The site on this bacterial WxcM-like domain-containing protein posed a problem of mixed chemistry. Its strands and adjoining loops set aliphatic side chains among acids, lysines and exposed backbone, so a binder had to cover greasy surface while finding partners for the polar groups beside it.

Target sequence: MKPIPKHSDERGFLIEFLREDENILNFKGQVYASTISPGDIRGNHYHNEKTEIFCVLKGKLKVLIQNINSNKVDEFILDGNKEDLDRLLVPPKFAHTFTNIGNEEVILLAWGNKVHNHEDPDQYEFIIKKQ

Starting nanobody: QVQLQESGGGLVQAGGSLRLSCAVSGITFSSYVMYWYRQAPGKQRELVAIITTKERILYADSAKGRFTISRDNTKNTVYLQMDNLKPEDTAVYYCNAENQYGDYWGQGTQVTVSS

In silico complex, binder last:
Amino acid sequence: MKPIPKHSDERGFLIEFLREDENILNFKGQVYASTISPGDIRGNHYHNEKTEIFCVLKGKLKVLIQNINSNKVDEFILDGNKEDLDRLLVPPKFAHTFTNIGNEEVILLAWGNKVHNHEDPDQYEFIIKKQ
Amino acid sequence: QVQLQESGGGLVQAGGSLRLSCAVSGITFSSYVMYWYRQAPGKQRELVAIITTKERILYADSAKGRFTISRDNTKNTVYLQMDNLKPEDTAVYYCNAENQYGDYWGQGTQVTVSS
Repeated sequence: MKPIPKHSDERGFLIEFLREDENILNFKGQVYASTISPGDIRGNHYHNEKTEIFCVLKGKLKVLIQNINSNKVDEFILDGNKEDLDRLLVPPKFAHTFTNIGNEEVILLAWGNKVHNHEDPDQYEFIIKKQ
Repeated sequence: QVQLQESGGGLVQAGGSLRLSCAVSGITFSSYVMYWYRQAPGKQRELVAIITTKERILYADSAKGRFTISRDNTKNTVYLQMDNLKPEDTAVYYCNAENQYGDYWGQGTQVTVSS
């Protein structure tokens, strides 16, 4: 995970989520935001080709990451209350699941290096929660 | 003071079942996400299952199809029903309670599955 500065004052904060000069972008793709209510889960999938970068702007999110060819589950916390916010890069073939472990709405900011195609979404269910 | 007390471990033959319990005091249990982890000798601790405050459930691949997590907010207790146990399930099992304010662990209960 790579932190970014949170420029705060009494009015709120500003982050520079991704910068062209960081050499992690191919200058293509899509930025989106989503929310996650307390006690809810999002994700449960992987991508074959898409790389994504995530940042939590508000709330506290537990992230589970698993390479689809491995039984190892890695755990991360993305916490919007930190002074510097963390960015989590998820490469292709890594399943990821987001759990809101707090009592406030999580605001999740994301970038993917490919635009979402509704007819061929490059999204494959892989449930870390399979029973 | 916060206490998480696991129970229900022990020795069992392969193919058998155990039900683990974790009784929790000193926190508002219903506001915490509850977890089961396990640690086998010589291995890193690994996630087994999660149950959230809305009772959304996640299982690790190693638990899928054999283990069931549940919670009872009236008894401040989280459970792990373990069925069709295998020798590779031998480990110390820990419960964990986590939210934005706290992260608390039990002392663990030993589960030993003989072949």

Residues are numbered sequentially along each chain, without an antibody numbering scheme. All structures and binding effects described here were computed, and none was measured.

In the starting model, the binder's CDR2 lay against target residues Pro38 to Ile41, and its CDR3 reached Lys60, Lys62 and Ile101 to Asn103. Framework Tyr37 hydrogen-bonded to target Glu75.

## Trial 1: position 35

Changing tyrosine 35 to serine in CDR1 was predicted to strengthen binding. The tyrosine had only grazed target Lys62 and Ile101, and serine made no lasting contact. Elsewhere, binder Tyr37 gained a hydrogen bond to target Lys62, and binder Lys64 gained one to the backbone of target Ile127. Removing the ring may have let the partners settle together. This design became the current lead.

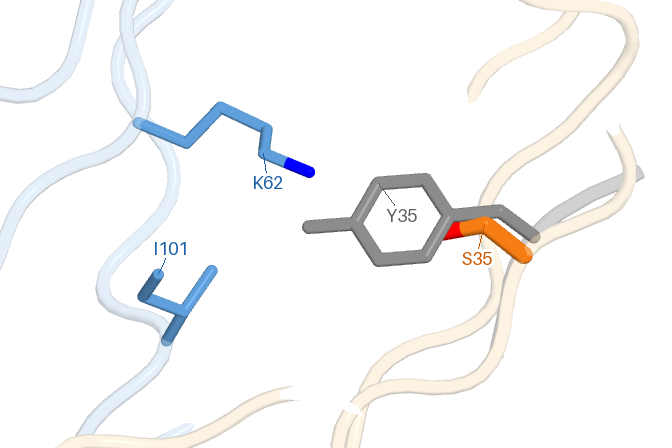
Tyrosine 35 to serine near target Lys62 and Ile101, with the old side chain gray, the new one orange and target residues blue. Only one of the repeated predictions is pictured each time, with dashes for its possible hydrogen bonds; the text follows the consensus of the predictions, so the two can differ.

## Trial 2: positions 100 and 101

Glutamine 100 to arginine with tyrosine 101 to methionine, both in CDR3, was predicted to destabilize the complex greatly. Gln100 had rested on target Gly102 and Asn103, hydrogen-bonding to the latter's backbone and side chain, while Tyr101 only brushed Asn103. No reliable pose emerged. Losing the amide's bonds was a plausible cause, though the changes were not separated.

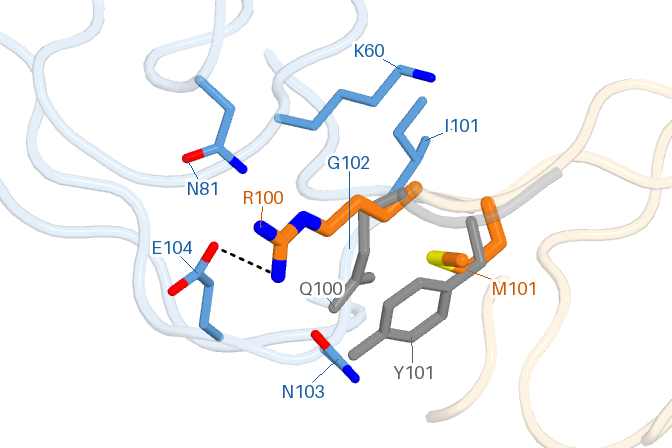
Glutamine 100 to arginine and tyrosine 101 to methionine near target Lys60, Gly102 and Asn103.

## Trial 3: positions 31 and 58

With serine 31 to lysine in CDR1 and leucine 58 to tryptophan in CDR2, the modelled interface improved. Residue 31 skimmed target Asn103 before and after. Leu58 had contacted target Ile41, Leu64 and Thr97, whereas the broad indole lay on Leu64 and Val73, a suitably hydrophobic surface. Binder Leu47 gained contact with target Glu75, and binder Tyr59 left target Lys129. Neither change could be credited alone, and both entered the current lead.

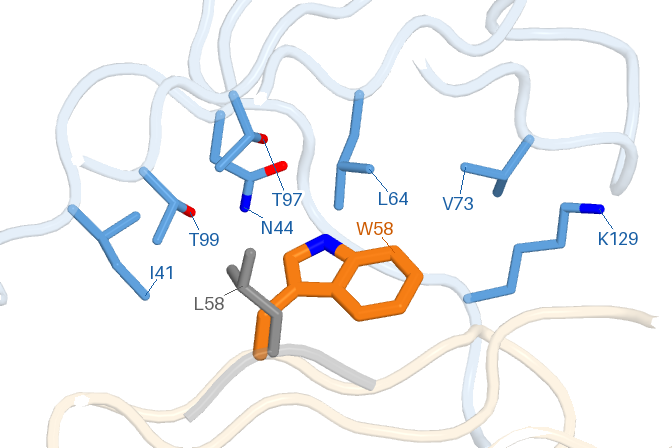
Leucine 58 to tryptophan among target Ile41, Leu64, Val73 and Thr97.

## Trial 4: position 58

Tryptophan 58 to isoleucine underperformed the current lead by a wide margin in silico. Isoleucine touched target Ile41, Leu64, Thr97 and Ile128 but missed Val73, and binder Leu47 lost target Glu75. Hydrophobicity alone apparently could not replace the ring's shape and reach.

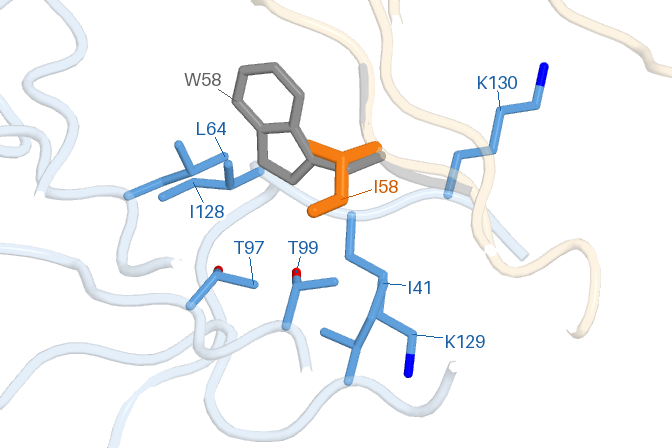
Tryptophan 58 to isoleucine beside target Ile41, Leu64, Thr97 and Ile128.

## Trial 5: positions 98 and 99

Two CDR3 changes, glutamate 98 to phenylalanine and asparagine 99 to histidine, were predicted to weaken binding sharply. Glu98 had formed a salt bridge with target Lys62 and leaned on Ile101, while Asn99 was peripheral. The variant could not be placed with confidence, perhaps because phenylalanine offered the lysine no countercharge.

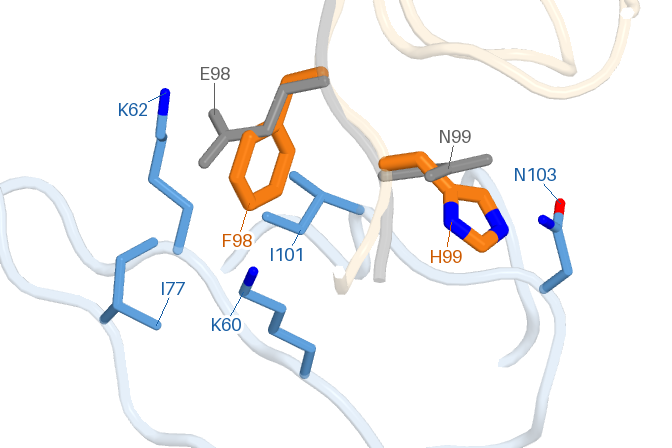
Glutamate 98 to phenylalanine and asparagine 99 to histidine, overlaid on the earlier pose near target Lys62, Ile101 and Asn103.

## Trial 6: positions 31 and 53

Pairing lysine 31 to arginine with threonine 53 to aspartate in CDR2 was predicted to be very harmful. Lys31 had lightly touched target Asn103, and Thr53 had grazed Pro38 and Gly39. Such faint contacts did not explain why the pose became uncertain.

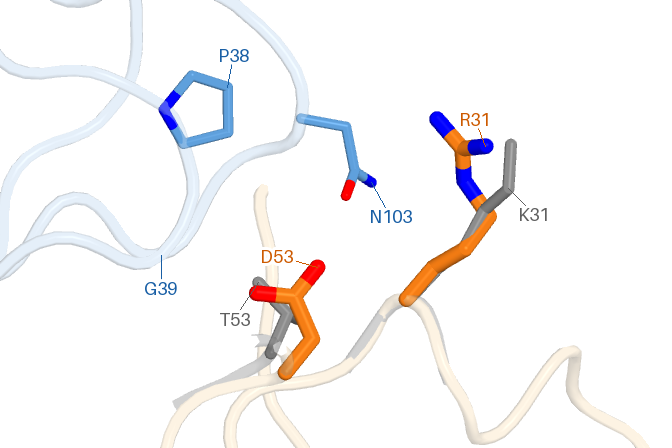
Lysine 31 to arginine and threonine 53 to aspartate, overlaid on the earlier pose near target Pro38, Gly39 and Asn103.

## Trial 7: positions 98 and 99

The modelled interface deteriorated severely with glutamate 98 to phenylalanine and asparagine 99 to aspartate. Again the salt bridge partner of target Lys62 was removed, and no dependable pose remained. An acid one position along evidently could not stand in for it.

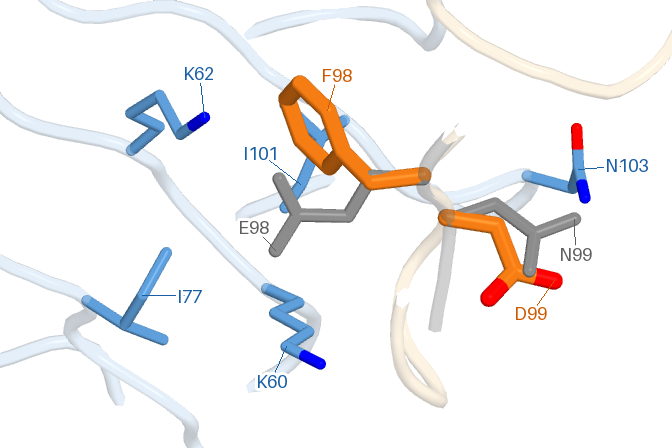
Glutamate 98 to phenylalanine and asparagine 99 to aspartate, overlaid on the earlier pose near target Lys60, Lys62 and Ile101.

## Trial 8: positions 50 and 99

Isoleucine 50 to leucine in CDR2, together with asparagine 99 to arginine, fell far behind the current lead in silico. Ile50 had made only glancing contact with target Lys62 and Leu64, as had Asn99 with Lys60, Ile101 and Asn103. The variant had no trustworthy pose, and the contacts did not reveal why.

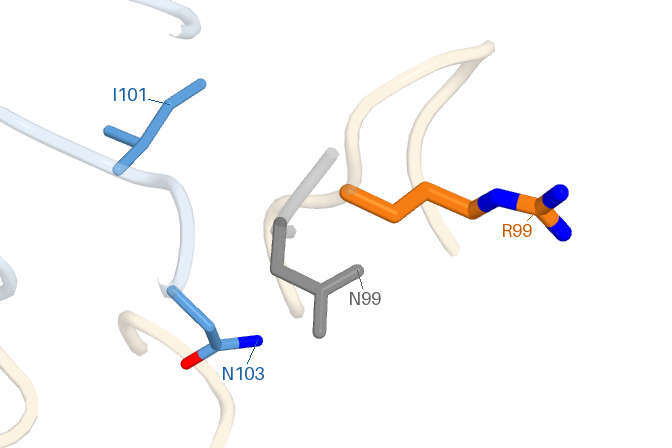
Asparagine 99 to arginine, overlaid on the earlier pose beside target Ile101 and Asn103.

## Trial 9: position 54

Changing lysine 54 to tyrosine in CDR2 was predicted to destabilize the complex substantially. The lysine had lain along target Gly39 and Asp40, forming a salt bridge with the aspartate. A neutral ring could not supply that charge, which may explain why no clear pose was found.

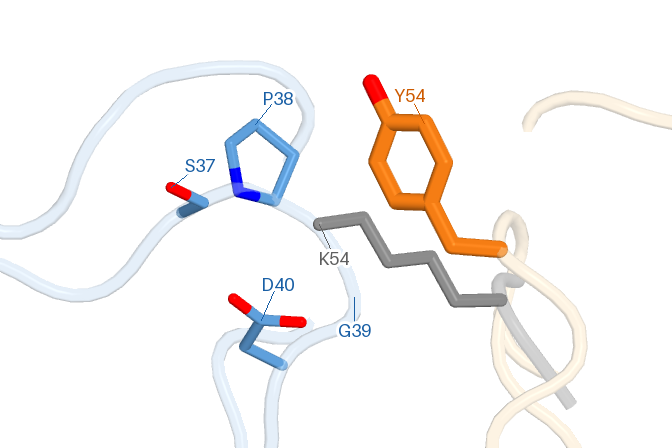
Lysine 54 to tyrosine beside target Pro38, Gly39 and Asp40.

## Trial 10: position 58

Tryptophan 58 to alanine was predicted to weaken binding greatly. The methyl group gave up the packing on target Leu64 and Val73, merely brushing Ile41, Ile128 and Lys129. Binder Leu47 lost target Glu75, and binder Asp61 lost its hydrogen bond to target Gln66, suggesting that the indole also supported nearby framework contacts.

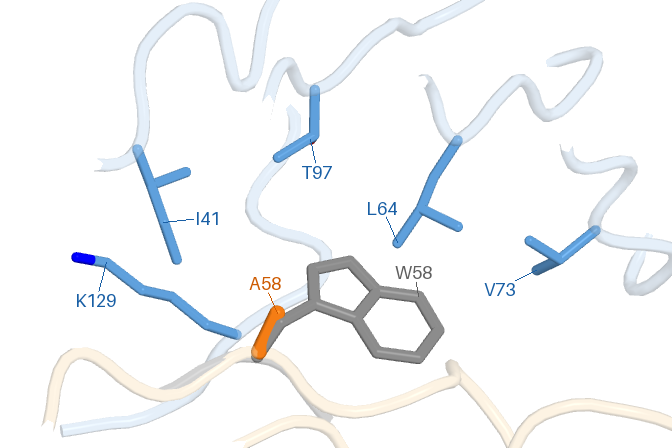
Tryptophan 58 to alanine among target Ile41, Leu64, Val73 and Lys129.

## Trial 11: position 52

After threonine 52 to leucine in CDR2, the modelled interface deteriorated drastically. Thr52 had nestled against target Gly39 and Ile41 and hydrogen-bonded to the Gly39 backbone. Leucine, bulkier and without a hydroxyl, probably suited neither role, and its pose was unresolved.

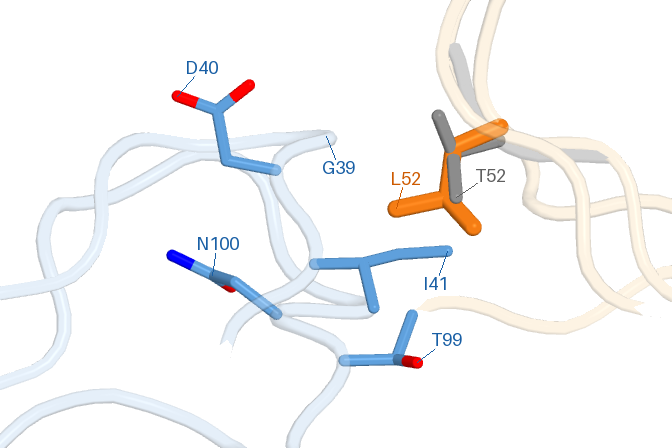
Threonine 52 to leucine, overlaid on the earlier pose beside target Gly39, Asp40 and Ile41.

## Trial 12: position 99

On its own, asparagine 99 to histidine was predicted to be very harmful. Both side chains only skirted target Lys60, Ile101 and Asn103, but neighboring Gln100 lost its packing and side-chain hydrogen bond with Asn103. Binder Lys64 also left target Ile128. New contacts, from binder Trp58 to target Thr97 and from the Gln100 backbone to target Lys60, did not compensate. Asn99 may have helped position its neighbor.

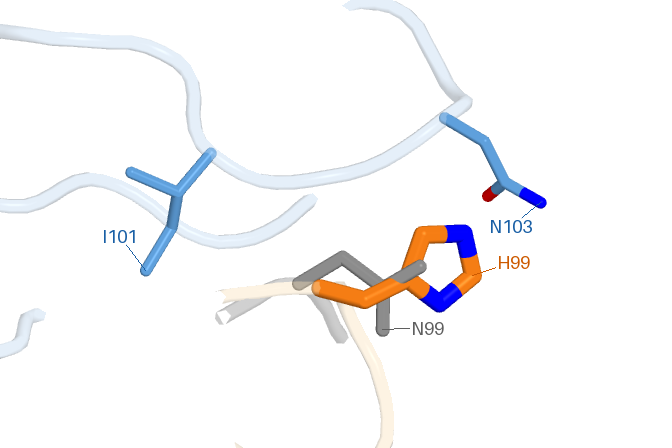
Asparagine 99 to histidine beside target Ile101 and Asn103.

## Trial 13: position 54

Lysine 54 to asparagine underperformed heavily in silico. The short, neutral amide could not reproduce the salt bridge to target Asp40 and, like tyrosine, left the pose in doubt. Polarity without charge and length seemed insufficient.

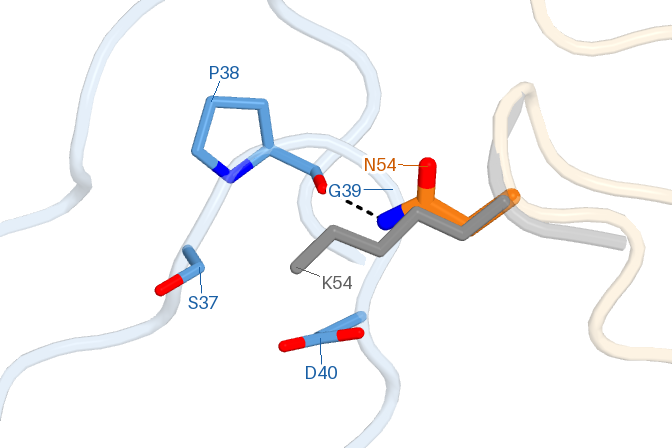
Lysine 54 to asparagine beside target Pro38, Gly39 and Asp40.

## Trial 14: position 52

A large predicted weakening of binding followed threonine 52 to arginine. Arginine could in principle donate a hydrogen bond to target Gly39, as threonine had, yet no convincing pose emerged. Together with the leucine result, this suggested little room beside Gly39 and Ile41.

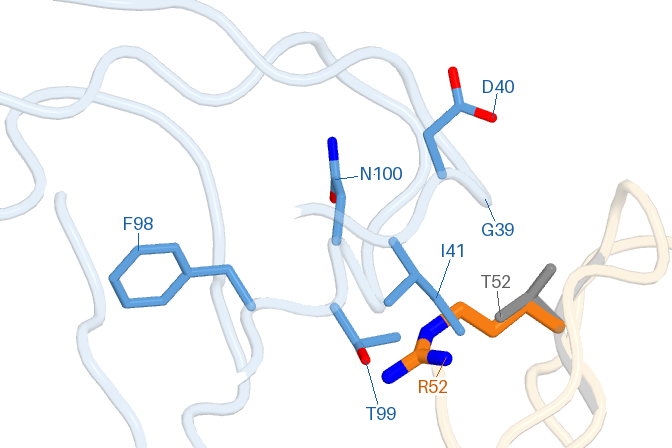
Threonine 52 to arginine, overlaid on the earlier pose near target Gly39, Ile41 and Thr99.

## Trial 15: positions 52 and 100

Threonine 52 to tyrosine with glutamine 100 to histidine was predicted to destabilize the complex severely. Rings replaced the residues that had hydrogen-bonded to target Gly39 and Asn103, and the variant could not be reliably positioned. Bulk at 52 might have sufficed, so the histidine's effect remained unknown.

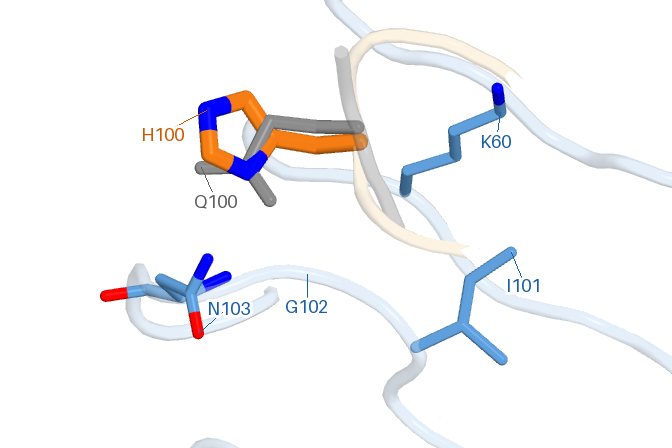
Glutamine 100 to histidine, overlaid on the earlier pose near target Lys60, Gly102 and Asn103.

## Trial 16: position 98

Glutamate 98 to phenylalanine, this time alone, was predicted to be highly harmful. Even with Asn99 retained, no credible pose remained, so this change was enough to account for trials 5 and 7. The salt bridge to target Lys62 probably outweighed anything a ring could offer Ile101.

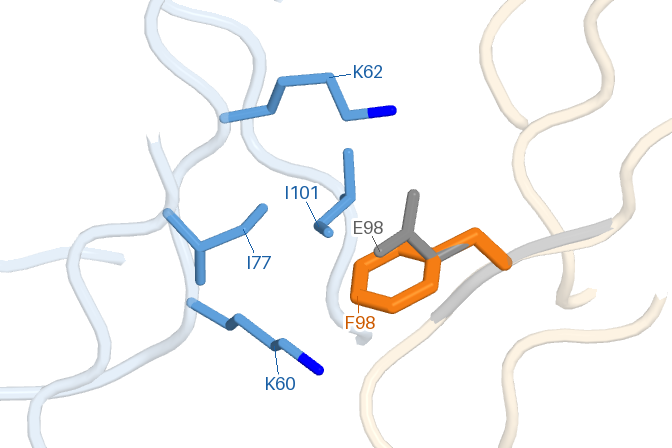
Glutamate 98 to phenylalanine, overlaid on the earlier pose near target Lys62, Ile77 and Ile101.

## Trial 17: position 58

The modelled interface deteriorated greatly with tryptophan 58 to serine. Serine only grazed target Ile41, Leu64 and Ile128, and did not reach Val73. Binder Leu47 lost target Glu75, and binder Gln100 no longer packed against target Asn103. Gains elsewhere, including hydrogen bonds to target Pro38 and Lys60, apparently could not offset the missing indole.

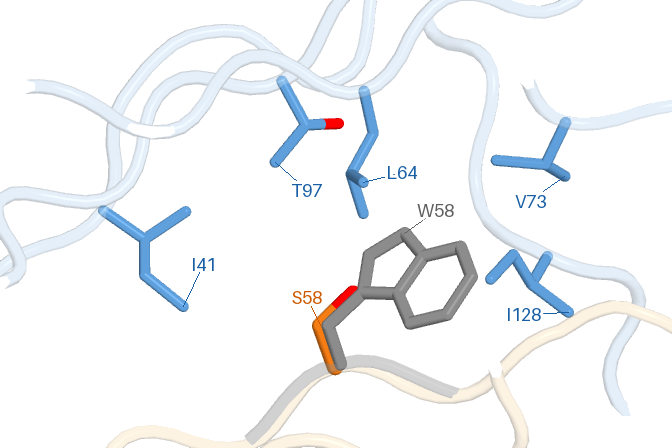
Tryptophan 58 to serine among target Ile41, Leu64, Val73 and Ile128.

## Trial 18: position 53

Changing threonine 53 to phenylalanine was predicted to stabilize the complex. Where threonine had scarcely reached target Pro38 and Gly39, the ring packed against both, plausibly because proline and glycine offer good surfaces for an aromatic face. Binder Lys54 gained packing and a hydrogen bond with the Pro38 backbone, and binder Trp58 reached target Thr97, although binder Lys64 left target Ile128. The change was kept.

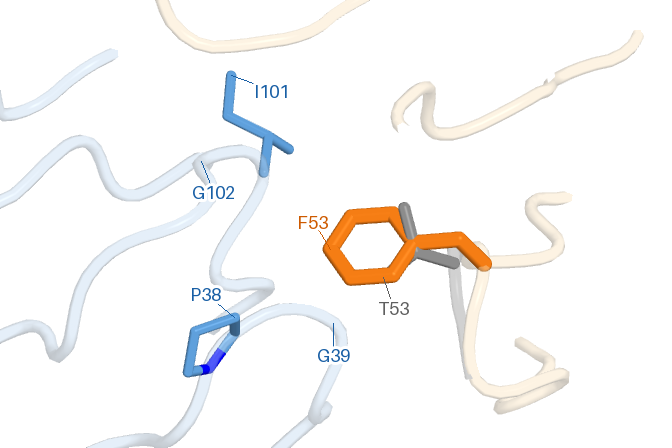
Threonine 53 to phenylalanine beside target Pro38 and Gly39.

## The resulting design

The best design combined Lys31, Ser35, Phe53 and Trp58. It far outperformed the starting nanobody in silico, and its interface was predicted with confidence.

Final sequence: QVQLQESGGGLVQAGGSLRLSCAVSGITFSKYVMSWYRQAPGKQRELVAIITFKERIWYADSAKGRFTISRDNTKNTVYLQMDNLKPEDTAVYYCNAENQYGDYWGQGTQVTVSS

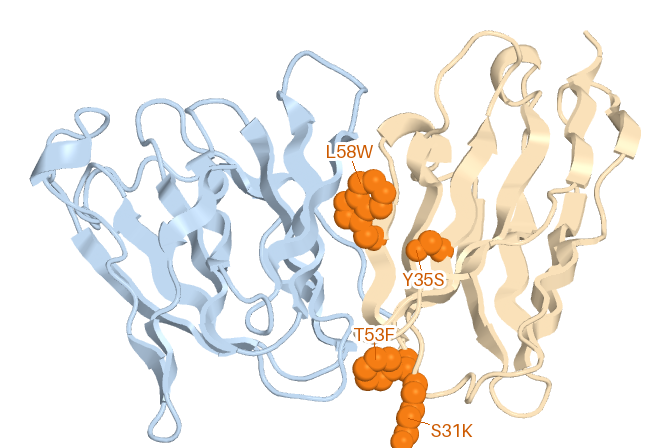
The final complex, with the target pale blue, the binder pale orange and side chains differing from the start shown as orange spheres.

## What the target wanted

The predictions favored aromatic side chains at two CDR2 positions: Phe53 on target Pro38 and Gly39, and Trp58 across target Leu64, Val73 and Thr97. They also favored complementary charges, with binder Lys54 facing target Asp40 and binder Glu98 facing target Lys62. Binder Arg56 paired with Asp40 too, but was never varied.

Among the polar contacts, the models preferred small, hydroxyl-bearing Thr52 against the target's Gly39 backbone. Binder Gln100 bonded to target Asn103 and appeared worth keeping with Asn99 beside it, although it was never changed alone. Serine was preferred to tyrosine at 35, allowing for a bond from binder Tyr37 to target Lys62 alongside that to Glu75. The contribution of Lys31 remained unresolved.

The predictions argued against enlarging residue 52, shrinking residue 58, removing the charge at 54 or 98, and placing histidine at 99.